The binder covers a stretch of exposed strands and neighbouring loops, mixing hydrophobic patches with acidic side chains, on a carboxypeptidase regulatory-like domain-containing protein from a Gemmatimonadota bacterium. Nothing here has been measured: structures and effects on binding all come from computation.

Target: MCTKELRFGIQMEVVNAESGNPSAAGATMTLNEGAYFESTVGIEDNSMLIGAPERAGTYIVTVARSGYHTWIRTDVVVTADECHVKTVSLRAELEPI

Starting minibinder, 82 residues: GKKHFEPEVFDVPAKDLAKVIKELIKLGYVPIPPLPPDIDNPKVKLPNVISFVKKGTKIFFKLFPDDDPDYYTLVKLTLVED

Substitutions are always in the binder, and each variant is built from and compared with the incumbent, the best design so far.

What happens with V49S and K58R, given that V49 rests against target E38 and P53, and K58 forms a salt bridge with target E44? The variant comes out behind in the prediction. It cannot be placed reliably on the target; lost nonpolar contact at 49 may contribute, but either substitution could be responsible.

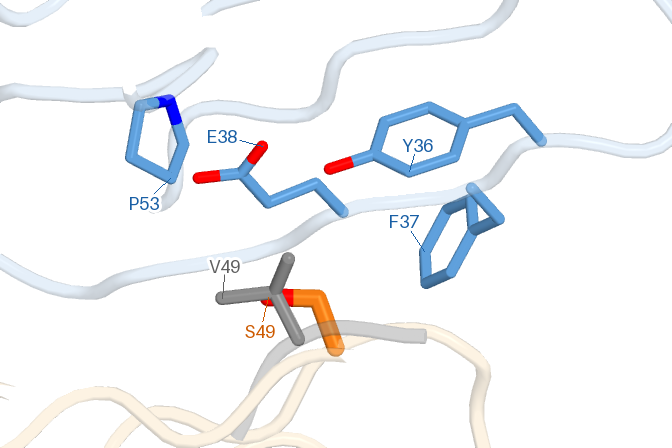
V49S near target Y36, F37, E38 and P53, with the old side chain gray, the new one orange and target residues blue. In every panel, a dashed line is a polar contact in that particular model; the discussion ignores those that don't recur across predictions.

How do I32V, V49P and V75A fare together? I32 lies across target S39, T40 and V41, V49 meets E38 and P53, and V75 touches L6. The variant is predicted to bind more tightly and becomes the incumbent. P49 meets target Y36 and E38, V32 keeps S39 and T40, and A75 only grazes L6. Proline may steady its loop, though no substitution can be credited alone.

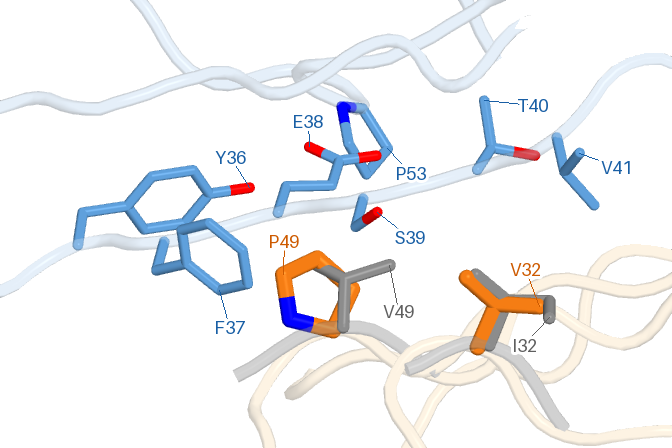
V49P and I32V beside target residues Y36 through V41 and P53.

What does V53A do to a strand position that contacts target V41 and I43? It is predicted to impair binding severely. No dependable pose emerges, suggesting that alanine is too small for this hydrophobic patch.

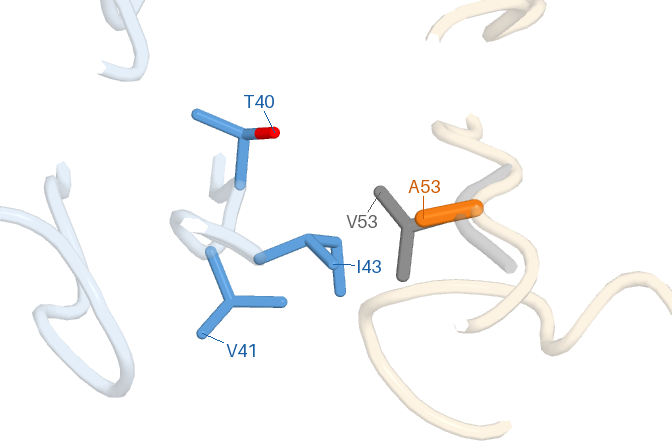
V53A laid onto the incumbent's pose, with target T40, V41 and I43.

And S51G, K54R and F64H? S51 hydrogen-bonds to the target's S39 backbone and touches T40, K54 brushes I43, and F64 covers L6 and P53. This variant falls far behind in the prediction, with its placement uncertain. Glycine removes a hydrogen-bonding side chain and histidine adds polarity at a nonpolar patch; either might be costly.

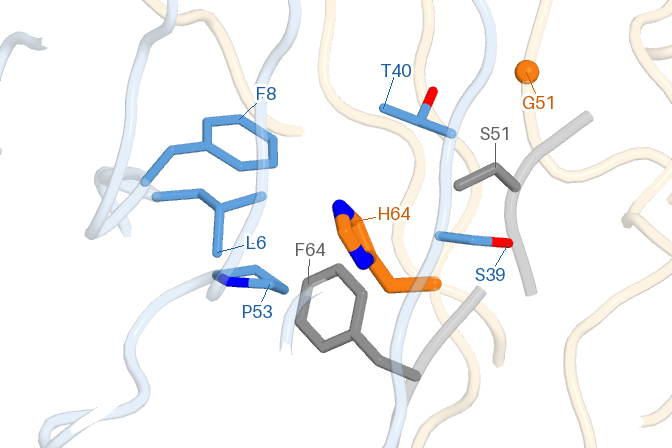
F64H and S51G with target L6, F8, S39, T40 and P53.

How does S51N alone affect the serine's site beside target S39 and T40? It underperforms in silico. Asparagine keeps both the hydrogen bond and the T40 contact, so the contacts do not explain the loss.

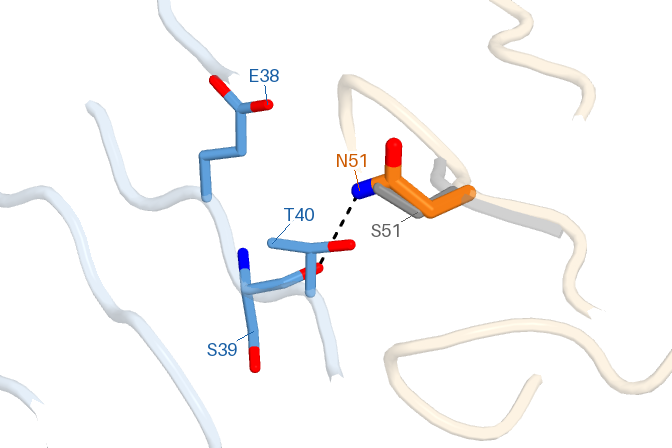
S51N beside target E38, S39 and T40.

What follows when F64N replaces the ring lying against target L6 and P53? Predicted binding is much weaker, and no reliable arrangement is found. A small polar amide probably suits these nonpolar neighbours poorly, as histidine may have.

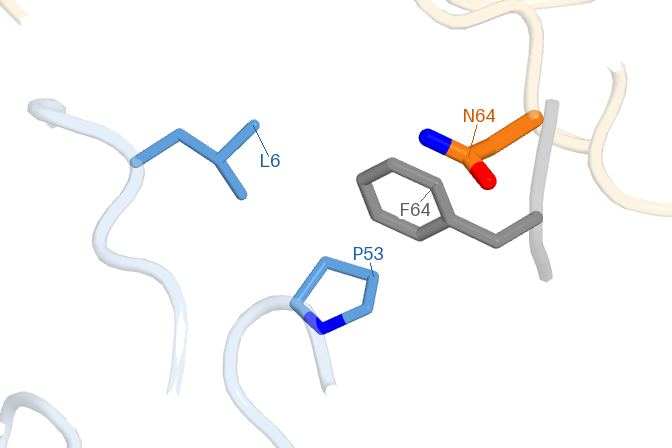
F64N with target L6 and P53.

What is the effect of P33V, where a loop proline leans on target F37? The variant underperforms badly in silico. Valine only skims target F37 and S39, and binder S51 loses target T40. Proline's ring may both fit the aromatic side chain and hold the loop in shape.

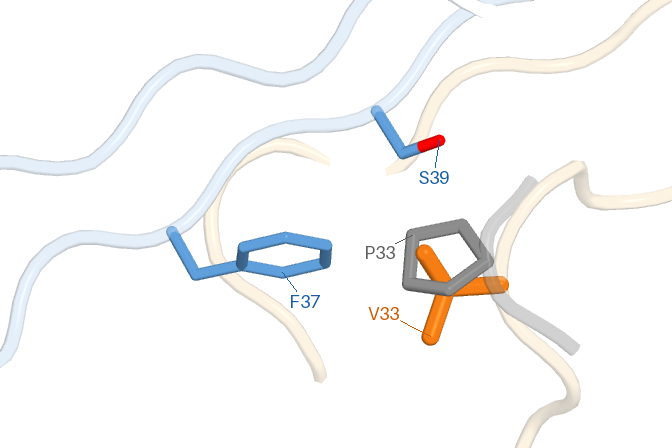
P33V near target F37 and S39.

What about P33I with V53I, changing the residues that meet target F37 and the V41/I43 patch, respectively? The pair is predicted to bind more weakly. I33 contacts target F37 and S39, but I53 hardly reaches V41, and binder S51 again loses T40. Shape seems to matter beyond hydrophobicity, though the two effects cannot be separated.

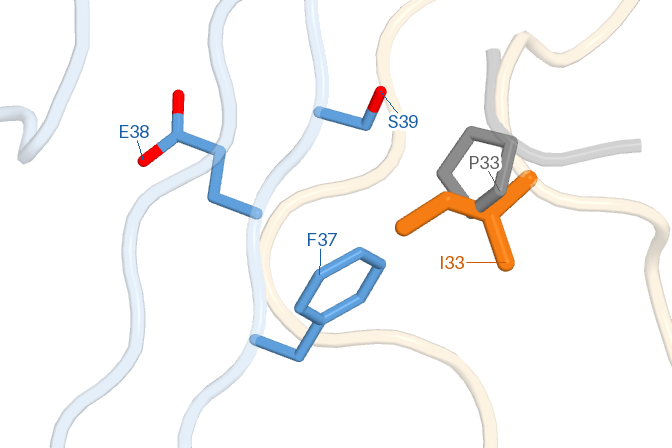
P33I with target F37, E38 and S39.

Where do P47K and F64L lead, when P47 has no lasting target contact and F64 covers target L6 and P53? The variant comes out far ahead in the prediction, and both substitutions are kept. K47 stays off the target, while L64 retains P53. Binder F5 trades target M48 for I43 and S47, V32 regains V41, and V53 loses I43. Leucine's nonpolar bulk may let the binder settle differently, but K47 could also act indirectly.

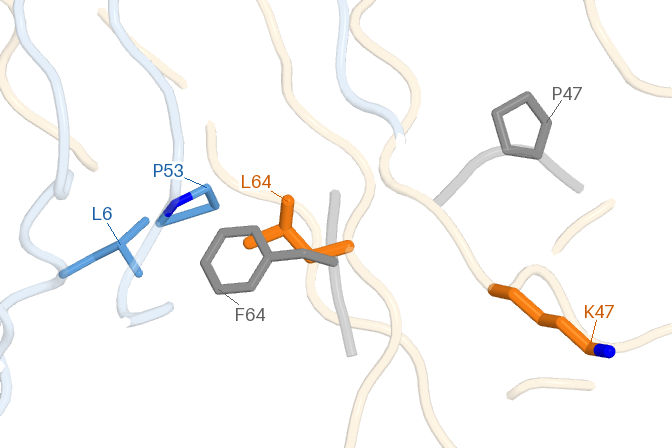
F64L and P47K, with target L6 and P53.

How does the binder respond to K2G, K3R and F5E? K2 has no stable partner, K3 forms a salt bridge with target E44, and F5 nestles against target I43, S47 and I50. The set is predicted to impair binding sharply. G2 makes a backbone hydrogen bond with target N46, but R3 merely brushes M48 and E5 disengages. Losing the aromatic contact and the salt bridge plausibly outweighs the new bond.

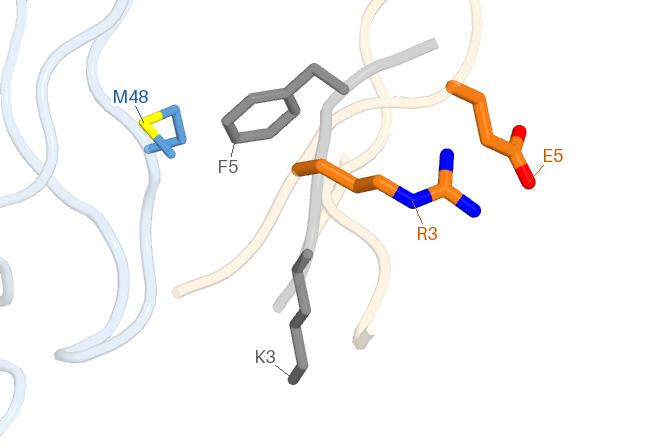
F5E and K3R near target M48, with the old binder laid onto the new pose.

What comes of N48V, given that N48 touches target Y36 and F37 and hydrogen-bonds to the F37 backbone? It comes out far behind in the prediction. Valine still touches F37, but its side chain cannot hydrogen-bond, a likely cause. Binder K3 also loses its salt bridge with target E44.

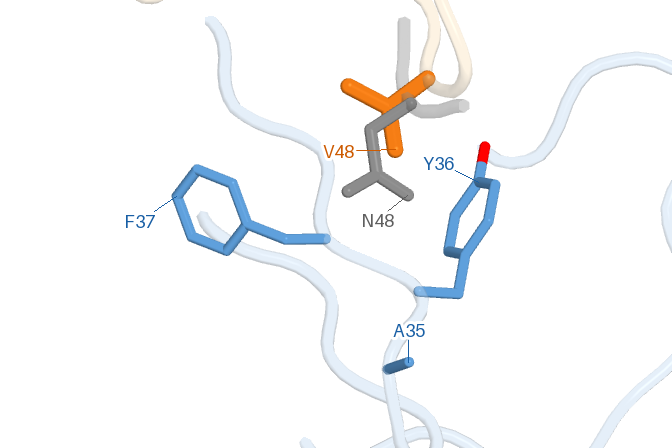
N48V beside target A35, Y36 and F37.

How do P7D and L77D compare with a proline that grazes target L6 and a leucine seated against target F8 and I50? The variant is predicted to bind far more weakly, and its position on the target is unresolved. Burying a charge at 77 is a plausible penalty, although D7 may contribute.

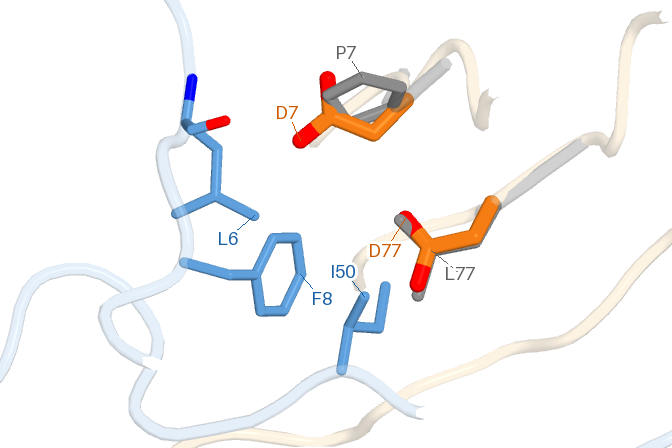
L77D and P7D laid onto the incumbent's pose, with target L6, F8 and I50.

What if K62V accompanies N48V? N48 bonds to the target's F37 backbone, while K62 lies along target F8 and I50, pairs with E38 and hydrogen-bonds to the I50 backbone. The combination underperforms heavily in silico. V48 touches only target Y36 and V62 only F8, so their polar links are gone. Since N48V alone is already costly, the share due to K62V is unclear.

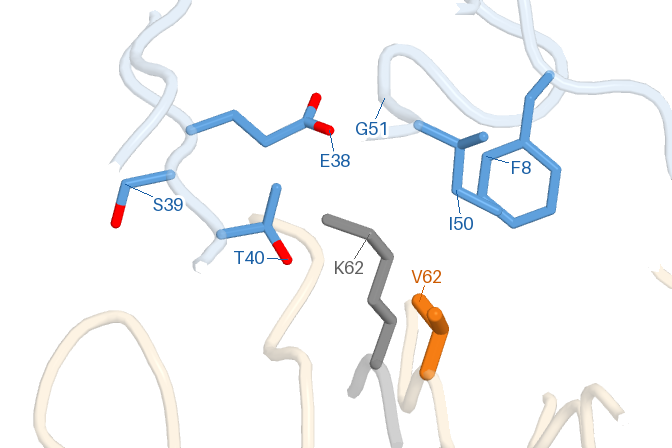
K62V with target F8, E38, S39, T40, I50 and G51.

What results from P7E, K62F and A75I? P7 and A75 lightly touch target L6, and K62 engages target F8, E38 and I50. Predicted binding drops steeply. E7 hydrogen-bonds to the L6 backbone, I75 presses against L6, and F62 keeps F8 and I50 but loses lysine's salt bridge and hydrogen bond. Nonpolar contact alone may not suffice at 62, though that substitution is not isolated.

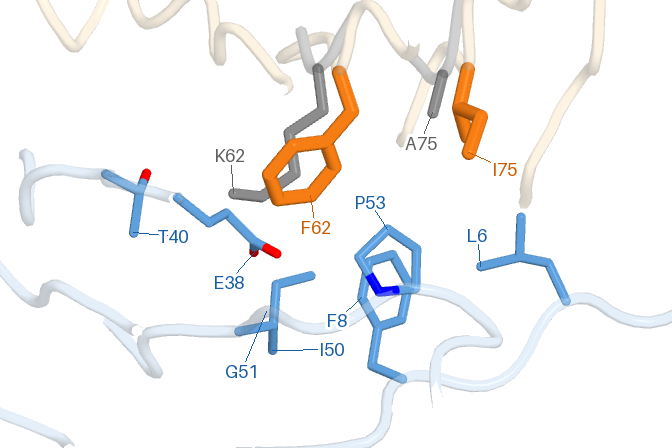
K62F and A75I with target L6, F8, E38, T40, I50, G51 and P53.

How does F60M play out, where the phenylalanine contacts target I50? It outperforms the incumbent in silico and replaces it. Methionine itself only grazes target T40, but binder K3 gains a backbone hydrogen bond with target N46, V53 recovers I43, and L64 reaches L6. A flexible side chain may let its neighbours seat better.

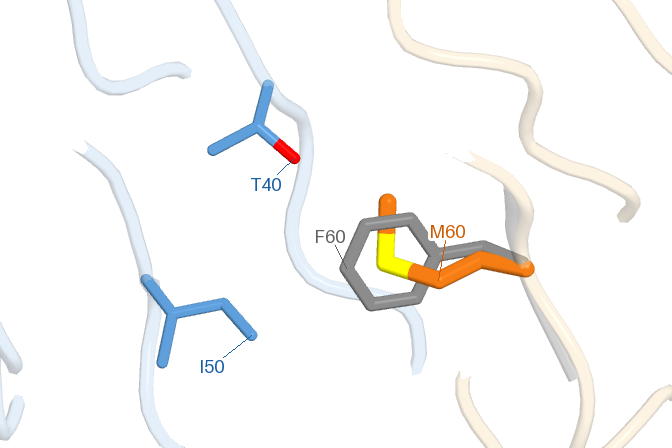
F60M near target T40 and I50.

What does L79T change, with L79 lying against target I43, E44 and S47? It is predicted to impair binding. Threonine makes no persistent contact, and binder V53 loses target I43, suggesting that leucine's reach supports this patch.

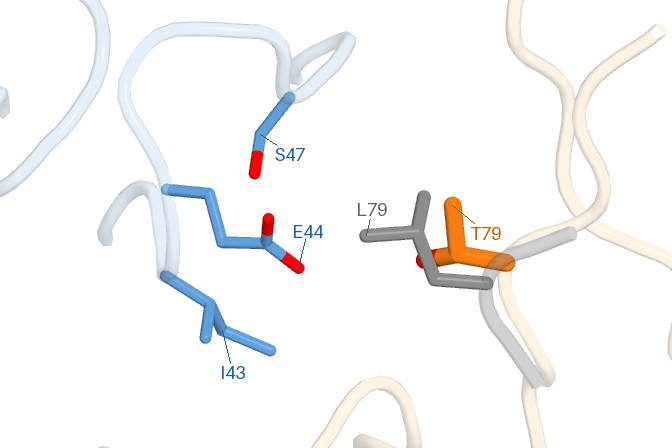
L79T with target I43, E44 and S47.

The best design overall carries I32V, P47K, V49P, F60M, F64L and V75A. It comes out far ahead of the start in the prediction, with a confidently modelled interface.

Its sequence: GKKHFEPEVFDVPAKDLAKVIKELIKLGYVPVPPLPPDIDNPKVKLKNPISFVKKGTKIMFKLLPDDDPDYYTLAKLTLVED

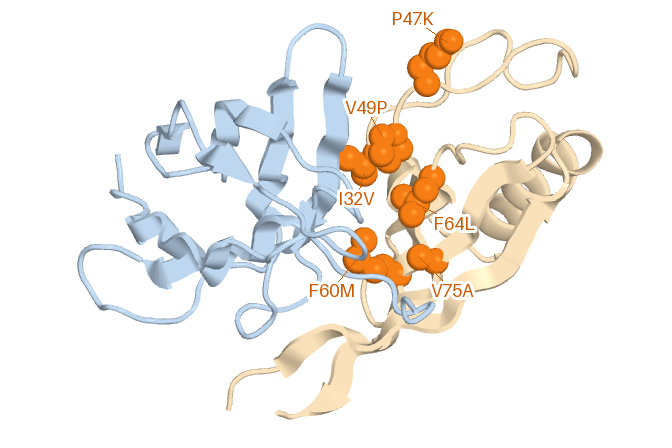
The whole final complex, with the target pale blue, the binder pale orange and side chains that differ from the start as orange spheres.

For this target, the predictions favor nonpolar side chains of fitting shape over its hydrophobic patches: binder F5, V53 and L79 around target I43, L77 against F8 and I50, and L64 against L6 and P53. They favor proline at 33 beside target F37, and flexible methionine over phenylalanine at 60. Binder N48 and S51 supply hydrogen bonds to the backbone of target F37 and S39. Lysines meet the target's acids, with K2 at E13, K3 and K58 at E44, and K62 at E38, although evidence for these, as for F5 and L77, comes only from combined substitutions. The predictions argue against polar or charged replacements on the hydrophobic patches, shrinking V53, enlarging S51, and trading the polar links at 48 and 62 for hydrophobic contact alone.